# An antibody Fv against a HigA2-like helix-turn-helix protein

The target is a HigA2-like helix-turn-helix domain-containing protein from Bdellovibrionales, possibly just one domain of it: MKQKNSGSEIAKMLGISQARGMEAVIKAQLISAVLQAAKKEELTHADIAKKSKLPRSAVTGILSGSLQKVTIDRVLKLVEAVGLLAEIRIRKIAA

The starting antibody Fv is: VH: QVQLQQPGSELVRPGASVKLSCKASGYDIGGAYIHWVKQRPGQGLEWIGNIGAATGQPNYNEKFKRKATLTVDTSSNTAYMELSSLTSEDSAVYFCTVPAARYWGQGTSVTVSS VL: DVVMTQTPLSLPVSLGDQASISCRSSQSLLDDDGDTFLHWYLQKPGQSPKLLIYKVSNRFSGVPDRFSGSGSGTDFTLKISRVEAEDLGVYFCSQRSNLQSTFGGGTKLEIK

Here is the predicted structure of the unmutated complex.
Amino acid sequence: MKQKNSGSEIAKMLGISQARGMEAVIKAQLISAVLQAAKKEELTHADIAKKSKLPRSAVTGILSGSLQKVTIDRVLKLVEAVGLLAEIRIRKIAA
Amino acid sequence: QVQLQQPGSELVRPGASVKLSCKASGYDIGGAYIHWVKQRPGQGLEWIGNIGAATGQPNYNEKFKRKATLTVDTSSNTAYMELSSLTSEDSAVYFCTVPAARYWGQGTSVTVSS
Amino acid sequence: DVVMTQTPLSLPVSLGDQASISCRSSQSLLDDDGDTFLHWYLQKPGQSPKLLIYKVSNRFSGVPDRFSGSGSGTDFTLKISRVEAEDLGVYFCSQRSNLQSTFGGGTKLEIK
Repeated sequence: MKQKNSGSEIAKMLGISQARGMEAVIKAQLISAVLQAAKKEELTHADIAKKSKLPRSAVTGILSGSLQKVTIDRVLKLVEAVGLLAEIRIRKIAA
Repeated sequence: QVQLQQPGSELVRPGASVKLSCKASGYDIGGAYIHWVKQRPGQGLEWIGNIGAATGQPNYNEKFKRKATLTVDTSSNTAYMELSSLTSEDSAVYFCTVPAARYWGQGTSVTVSS
Repeated sequence: DVVMTQTPLSLPVSLGDQASISCRSSQSLLDDDGDTFLHWYLQKPGQSPKLLIYKVSNRFSGVPDRFSGSGSGTDFTLKISRVEAEDLGVYFCSQRSNLQSTFGGGTKLEIK
């Protein structure tokens, strides 16, 4: 199983800002958690759409991995819809 | 190994209320939906509702919306169902389940007796 | 609400017989995602239901291969190829759709 890279490591590898690297990791982690919870709880894309109040096509698009059009706001609606809450842990960047 | 611990029985009077507990071990309910199911003697199973532990939001079968109140305490890893205005029709075994009815508690037998 | 109808209500058998239990839903259980959340449970006296088959045909962990599920749409079947004493009890089908669950009325598998 491959080790997941931090947002800082991803930003360095892709030549993008730290903020964009963090955003990519956050979205990926949240979407992965949504997929795992949906499988465990037997929630369909239609169920998630109903609970999140998003169109079914939007839910399917987000969960199929089209990250360019995905906002964190929409992903958080999916997180709530599958019965999860997200908590953010902030740490200092080592000098 | 998931275990859902429920009290074995409750004897209650008509018109009273009872609060049933479902304590999970080997399973963190904080990211789950906890479901409740009723079984009257000699009858089938009826889904009462569920509650998302992270949000505290319940969802009810319309038949039970005025009978049951679902809550959850994630700090104690315990879900609760309160049944109100008890009648003889509420005498049943009540189960909790997680996830998607894969694991069931042993059930609480509620007897409503005058 | 989706109504689940099981037949027969009572199924007397001899040990070693094949048993077949039917479950019919009032509407198709095939959802838009291609899933069918039709499950089978066995409940022995004084016990909680135990999952046998999930999503029509998948045996749950530890369930012997003499149990099999099949069906689609509105018609589903649980088969037991060779009934053993530990298989006796009440069998329920269930469905989940539209964030709700309903159960069949049960089939009692008993010795004739």

Numbering runs sequentially along each chain rather than by an antibody scheme. All structures and binding effects here are computed, not measured.

The site centers on the target's Glu42–Thr44 loop, flanked by helical Lys40 and Glu41 on one side and His45, Asp47, Lys50 and Lys51 on the other. Target Arg56 and the Ala81–Leu85 stretch complete it. The heavy chain initially covers Lys40, Glu41 and that stretch, the light chain faces Thr44, His45, Asp47 and Arg56, and both meet at Glu42.

## CDR-H1 and the light-chain face

The first variant, heavy-chain Y27A/G31W, underperforms the starting design in silico. These CDR-H1 residues originally just graze the target, Tyr27 near Lys40 and Glu41, and Gly31 also near Gly83 and Leu84. With one ring removed and a bulkier one added nearby, the complex cannot be placed reliably, and either substitution could be responsible.

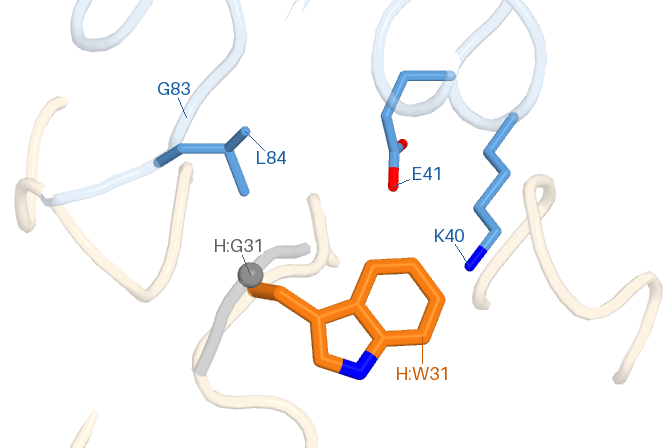
Heavy-chain G31W beside target Lys40, Glu41, Gly83 and Leu84, with the old residue gray, the new one orange and the target blue. Throughout, dashed lines are the polar contacts of just the one model drawn; only those that persist from model to model count as bonds in the text.

Light-chain D33Q/R96K comes out ahead in the prediction and becomes the current lead. In CDR-L1, Asp33 forms a salt bridge with target Arg56 and a hydrogen bond to the His45 backbone. Neutral Gln33 gives up the bridge but still lies against His45 and hydrogen-bonds to it. In CDR-L3, Lys96 keeps the arginine's bond to the target Glu42 backbone, without its packing there or its salt bridge to Asp47.

Elsewhere, heavy-chain Thr55 meets target Gly83 and the light-chain Leu99 backbone bonds to Asp47, while heavy-chain Tyr33 leaves target Lys51 and light-chain Asn98 loses its bond to Lys50. Overall fit may matter more here than charge pairing, though neither substitution can be credited alone.

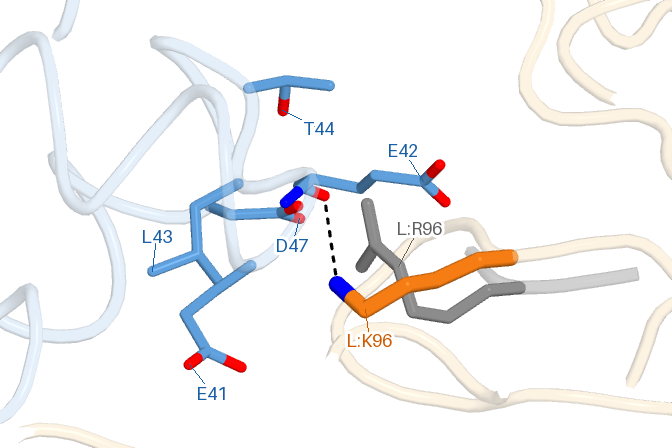
Light-chain R96K with target Glu41 through Thr44 and Asp47.

## The CDR3 loops and the Arg56 edge

Pairing heavy-chain R102Y with light-chain S97R is computed to be unfavorable. Arg102 pairs with target Glu42 in the starting design, but in the current lead neither CDR3 position holds a persistent contact, and neither replacement makes one. Hydrogen bonds disappear between heavy-chain Tyr33 and target Glu41, and from light-chain Lys96 and Leu99 to target Glu42 and Asp47, suggesting an indirect disturbance of the loops.

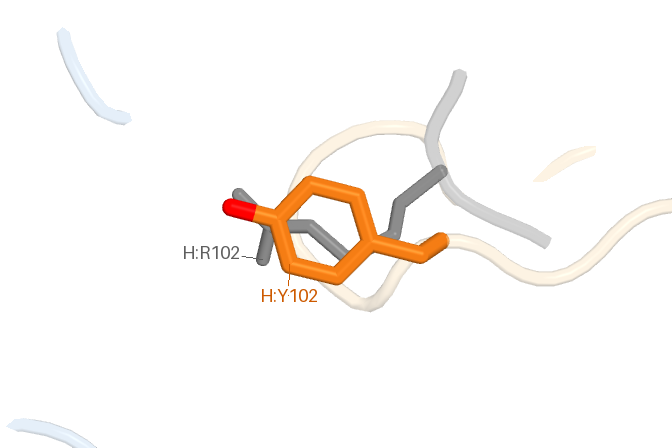
Heavy-chain R102Y, with the old binder laid onto the new pose and no target residue near enough to draw.

Light-chain D32F is predicted to be harmful. Asp32 in CDR-L1 rests against target Arg56 and forms a salt bridge with it, whereas the phenylalanine variant has no dependable binding mode. This single substitution suggests that a small acidic side chain suits this basic edge better than a hydrophobic ring.

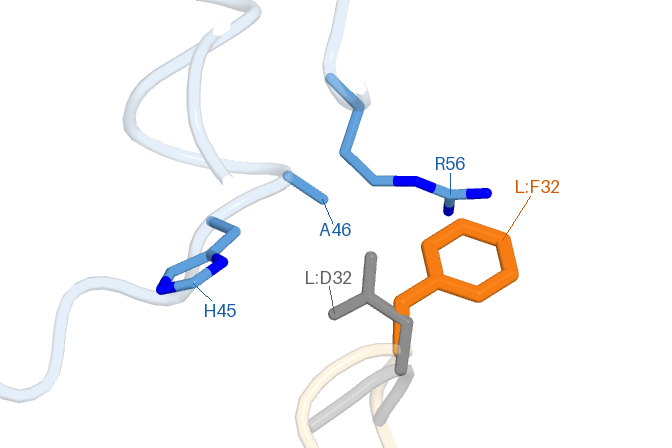
Light-chain D32F laid onto the earlier pose, near target His45, Ala46 and Arg56.

In CDR-L3, light-chain N98Q/L99F is inferior by the score. Asn98 only brushes target Asp47 and Lys50, but Leu99 nestles among Asp47, Lys50 and Lys51, where the lysines' aliphatic stems can accommodate a nonpolar neighbor. Enlarging both light-chain residues leaves the docking uncertain, perhaps through crowding against the helix.

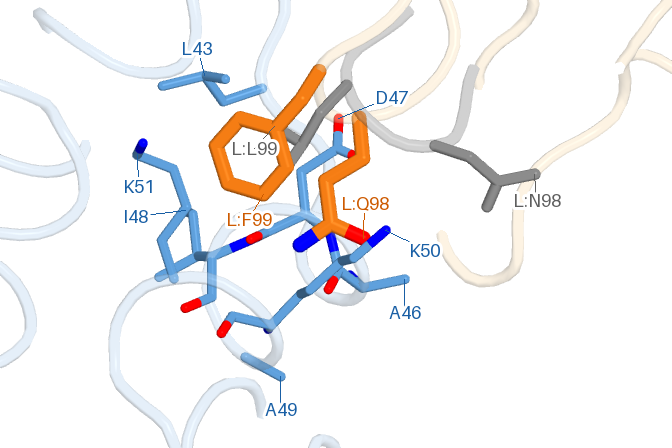
Light-chain N98Q/L99F laid onto the earlier pose, with target Leu43 and Ala46 through Lys51.

## The heavy-chain loops and their light-chain neighbors

Heavy-chain G31F with light-chain K96N comes out far behind in the prediction. In the current lead, the Gly31 backbone hydrogen-bonds to target Lys40, and Lys96 reaches the target Glu42 backbone. The variant gives no trustworthy complex. Asparagine may be too short for that reach, or phenylalanine too large for the glycine's place.

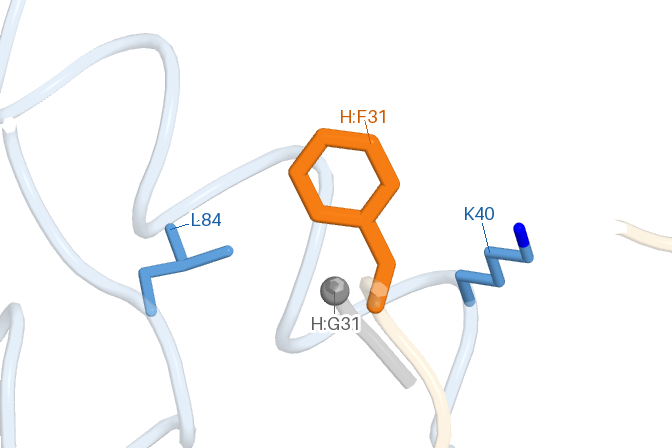
Heavy-chain G31F with target Lys40 and Leu84.

The CDR-H2 variant, heavy-chain G52A/P58T, underperforms in silico. Neither position engages the target consistently before or after, yet the Fv docks differently. Direct contacts do not explain this, although replacing glycine and proline can change a loop's preferred shape.

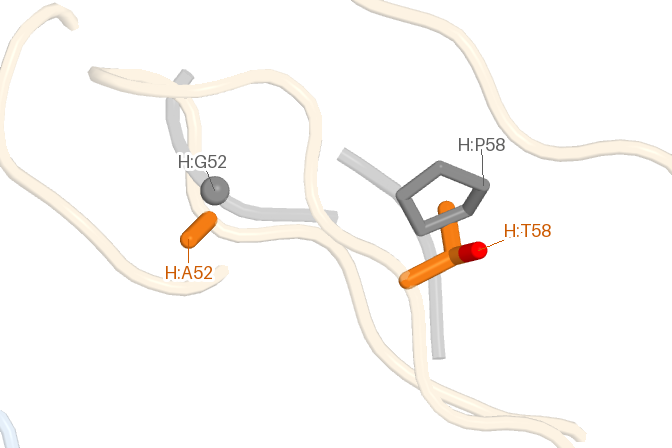
Heavy-chain G52A/P58T, with the old binder laid onto the new pose and no target residue in drawing range.

In CDR-H3, heavy-chain P99N/R102Y is computed to be favorable and is carried forward. Neither old residue has a lasting contact. Asn99, which can donate hydrogen bonds where proline cannot, now bonds to the target Lys40 backbone, and Tyr102 both leans on target Glu42 and hydrogen-bonds to it. Heavy-chain Tyr27 also gains packing and a hydrogen bond with target Lys40, and heavy-chain Ala100 settles against target Glu41.

The same tyrosine finds no partner when accompanied by heavy-chain Pro99 and light-chain S97R, so its value seems to depend on its surroundings.

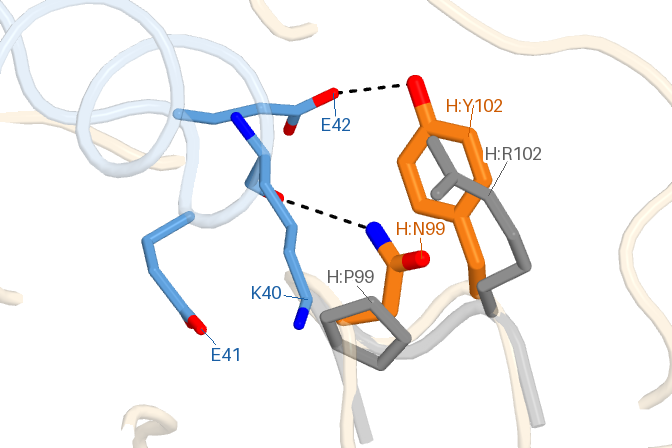
Heavy-chain P99N/R102Y with target Lys40, Glu41 and Glu42.

## Around target Lys40, Glu41 and Glu42

Heavy-chain Y102N plus light-chain D31N is inferior by the score to this new lead. Light-chain position 31 touches target Thr44 as either aspartate or asparagine, but the short heavy-chain Asn102 loses the tyrosine's hold on target Glu42. Heavy-chain Asn99 trades its hydrogen bond for packing, heavy-chain Ala100 leaves target Glu41, and light-chain Phe37 leaves target Thr44. New contacts from light-chain Gln33 to target Thr44 and the His45 backbone apparently do not compensate.

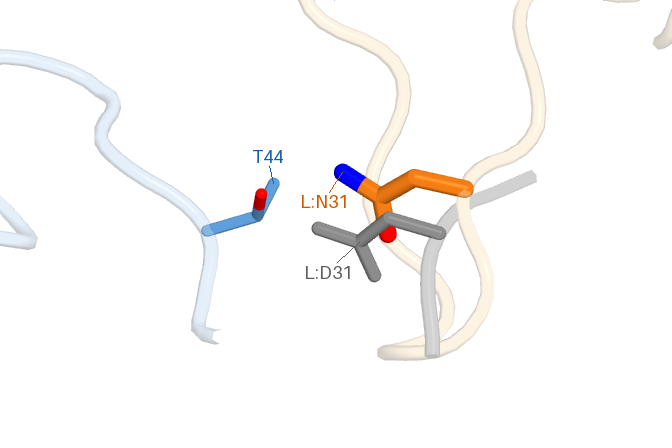
Light-chain D31N beside target Thr44.

Heavy-chain Y33V/A100R is predicted to be very harmful. Tyr33 in CDR-H1 spans both segments of the site, lying against target Glu41, Val82 and Gly83 and hydrogen-bonding to Glu41 and the Ala81 backbone. Ala100 fits against target Glu41 and Glu42. No convincing complex emerges for the variant. Valine probably cannot span that surface, and arginine may be too bulky despite the acidic neighbors.

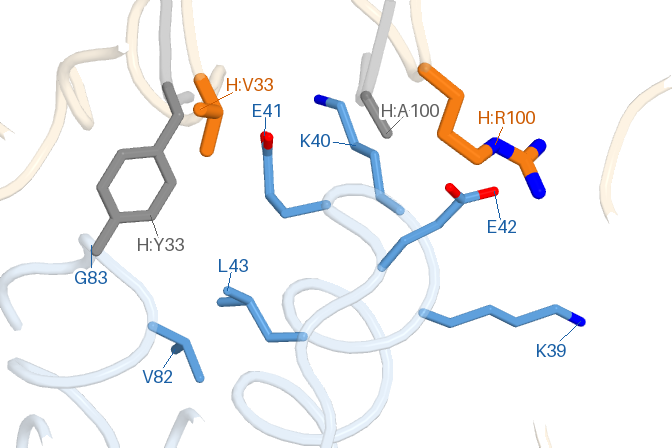
Heavy-chain Y33V/A100R laid onto the earlier pose, with target Lys39 through Leu43, Val82 and Gly83.

Heavy-chain G30S/N99P, which restores the original proline, comes out behind in the prediction. Position 30 has no stable contact as either residue. Pro99 forfeits the bond to the target Lys40 backbone, heavy-chain Tyr27 releases Lys40, and heavy-chain Ala100 shifts from target Glu41 to Lys40. This reverses much of the earlier gain in contacts and suggests that Asn99 helps organize the patch, though a serine effect cannot be excluded.

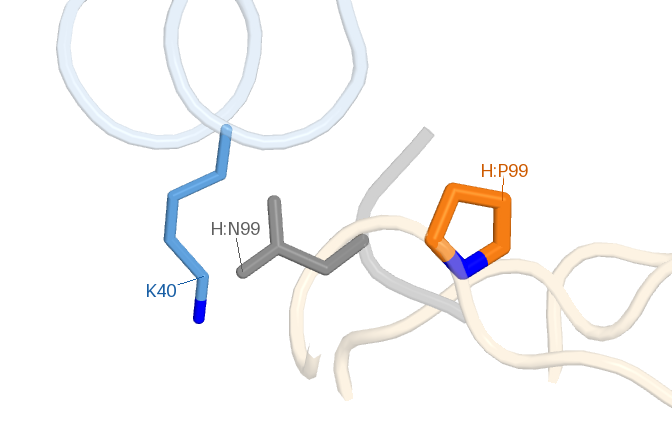
Heavy-chain N99P beside target Lys40.

The single substitution heavy-chain A101L is superior by the score and joins the current lead. Neither alanine nor leucine at this CDR-H3 position holds on to the target. The differences lie in the light chain, where Lys96 gains packing against target Glu42 and a salt bridge to Asp47, while Asn98 loses a backbone hydrogen bond to that aspartate. The effect looks indirect, possibly through packing within the Fv that adjusts how the loops are presented.

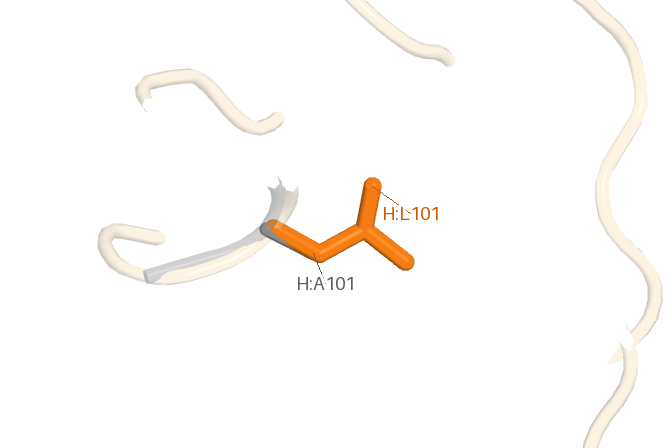
Heavy-chain A101L, with no target residue close enough to show.

Heavy-chain Y27L/Y102H is computed to be unfavorable. Leu27 has no hydroxyl and only skims target Lys40, where tyrosine supplies both packing and a hydrogen bond. His102 keeps a hydrogen bond to target Glu42 but loses the packing. Although heavy-chain Asn99 gains contact with Lys40, the smaller replacements seem to cover this patch less well than the tyrosines.

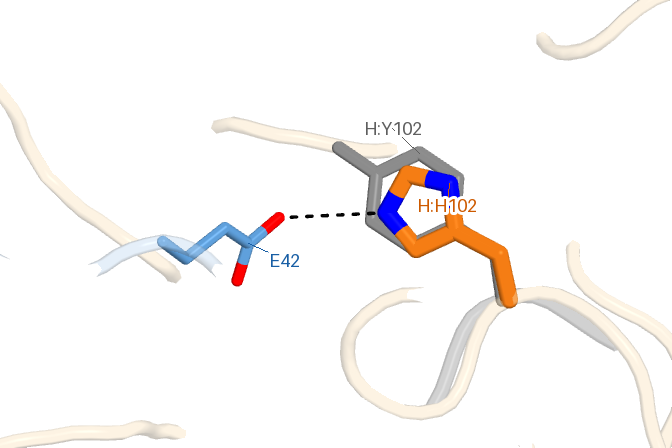
Heavy-chain Y102H beside target Glu42.

Combining heavy-chain A100Q with light-chain K96H underperforms badly in silico. Both original residues touch target Glu42, with Ala100 also against Glu41 and Lys96 paired with Asp47. The variant's placement is unresolved. Histidine is shorter than lysine and mostly neutral, and glutamine needs more room than alanine, so either could disrupt the center of the interface.

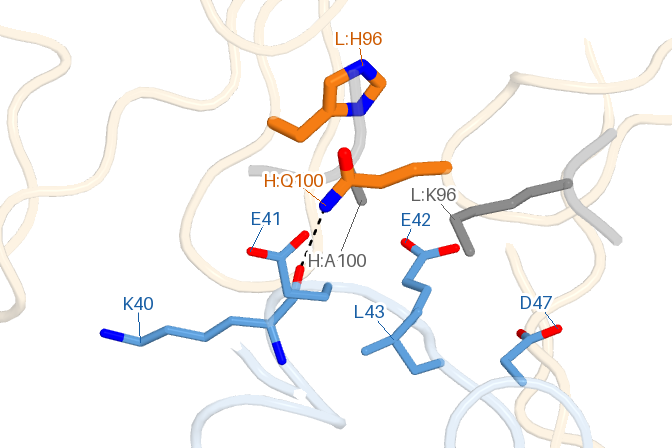
Heavy-chain A100Q and light-chain K96H with target Lys40 through Leu43 and Asp47.

## The CDR1 loops at target His45 and Gly83

Heavy-chain Y102N with light-chain Q33N is far inferior by the score. Asn102 again fails to engage target Glu42. Asn33, one methylene shorter than glutamine, loses the hydrogen bond to target His45 and scarcely reaches it. Heavy-chain Ala54 picks up target Leu85, but the lost reach at the two substituted positions plausibly outweighs that.

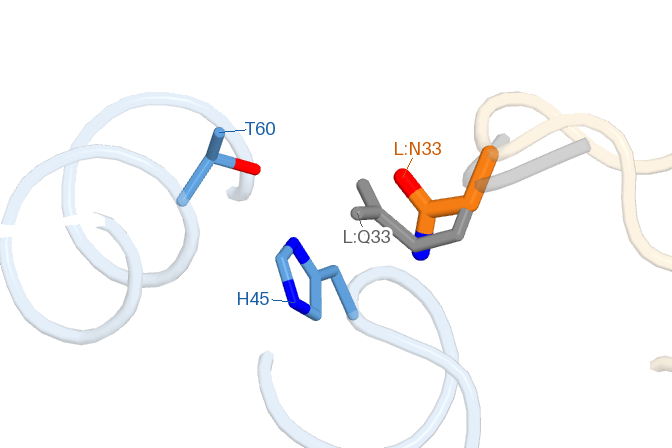
Light-chain Q33N with target His45 and Thr60.

For heavy-chain G31D with light-chain N98G, the effect is computed to be strongly unfavorable. Gly31 sits loosely by target Glu41, Gly83 and Leu84, whereas Asp31 lies against target Thr44 and His45 and bonds to the His45 backbone. Light-chain position 98 loses its faint contact with target Asp47. The aspartate's new contacts belong to a different docking, on a surface the light chain otherwise occupies, so they are not simple additions to the interface.

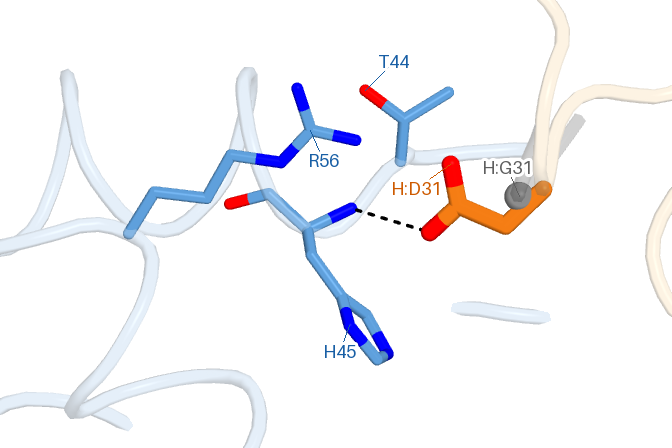
Heavy-chain G31D with target Thr44, His45 and Arg56, the old binder laid onto the new pose.

Heavy-chain Y33F/A100G is predicted to be harmful. Phe33 preserves the packing on target Glu41, Val82 and Gly83 and its own backbone bond to Glu41, but without the hydroxyl the bond to the Ala81 backbone is gone. Gly100 exchanges alanine's fit against target Glu41 and Glu42 for glancing contact with Lys40 and Glu41. The missing hydroxyl, the missing methyl or both may account for the cost.

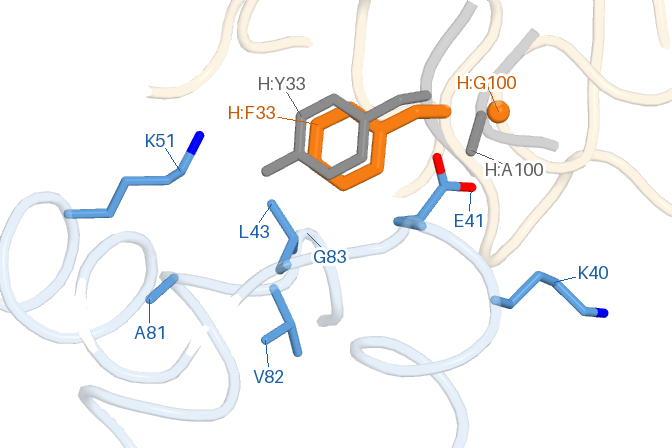
Heavy-chain Y33F/A100G with target Lys40, Glu41, Leu43, Lys51 and Ala81 through Gly83.

Heavy-chain Y33P together with light-chain F37G comes out far behind in the prediction. Pro33 retains only packing against target Glu41, and Gly37 in CDR-L1 hardly meets target Glu42, where phenylalanine covers both Glu42 and Thr44. Light-chain Gln33 also loses its bond to target His45, and light-chain Lys96 its packing on Glu42. New contacts, including a hydrogen bond from heavy-chain His35 to target Glu41, seem a poor exchange for the rings.

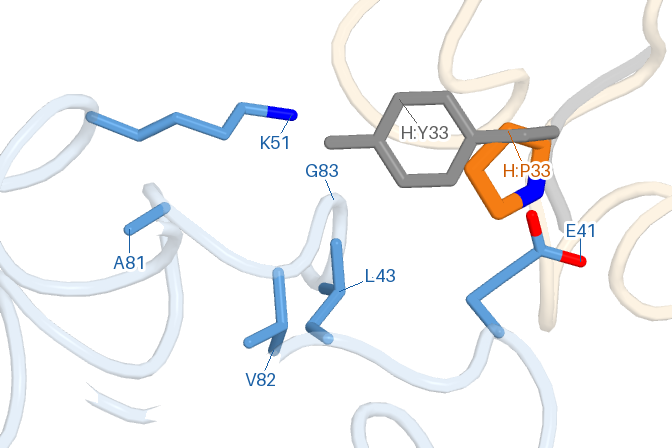
Heavy-chain Y33P with target Glu41, Leu43, Lys51 and Ala81 through Gly83.

## The whole interface

The best design carries heavy-chain P99N/A101L/R102Y and light-chain D33Q/R96K. It far outperforms the starting Fv in silico, with moderate confidence in the predicted interface.

Its sequence is: VH: QVQLQQPGSELVRPGASVKLSCKASGYDIGGAYIHWVKQRPGQGLEWIGNIGAATGQPNYNEKFKRKATLTVDTSSNTAYMELSSLTSEDSAVYFCTVNALYYWGQGTSVTVSS VL: DVVMTQTPLSLPVSLGDQASISCRSSQSLLDDQGDTFLHWYLQKPGQSPKLLIYKVSNRFSGVPDRFSGSGSGTDFTLKISRVEAEDLGVYFCSQKSNLQSTFGGGTKLEIK

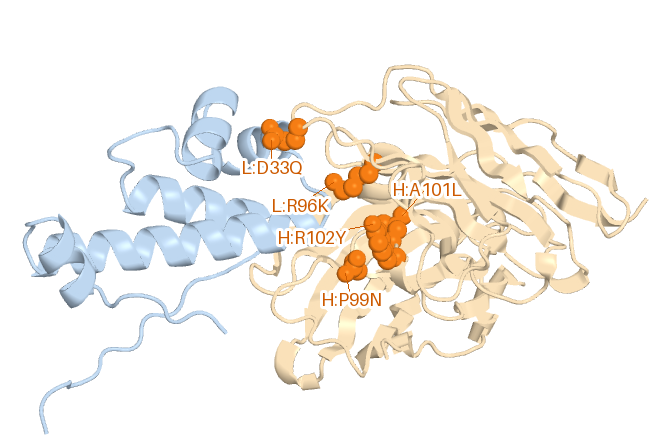
The final complex, with the target pale blue, the binder pale orange and the side chains that differ from the start as orange spheres.

The predictions favor a binder that surrounds target Lys40 through Thr44 with aromatic rings and hydrogen-bonding groups. On the heavy chain, that means Tyr27 at Lys40, Tyr102 at Glu42, and Tyr33 bridging Glu41 and Ala81–Gly83, with a small Ala100 close in. Heavy-chain Leu101 appears to help indirectly, and Asn99 may support the arrangement, although its own bond is not among the final model's contacts.

On the light chain, they favor Phe37 and His39 at target Glu42, a long, positive Lys96 between Glu42 and Asp47, a Gln33 long enough to reach His45, a small acidic Asp32 near Arg56, and an aliphatic Leu99 against Lys50 and Lys51.

They disfavor trimming the interface aromatics, replacing heavy-chain Gly31 or Ala100, shortening light-chain Gln33 or Lys96, and putting phenylalanine at light-chain position 32 or 99. Only heavy-chain A101L and light-chain D32F are tested alone, so the other preferences are inferences from paired substitutions and modelled contacts.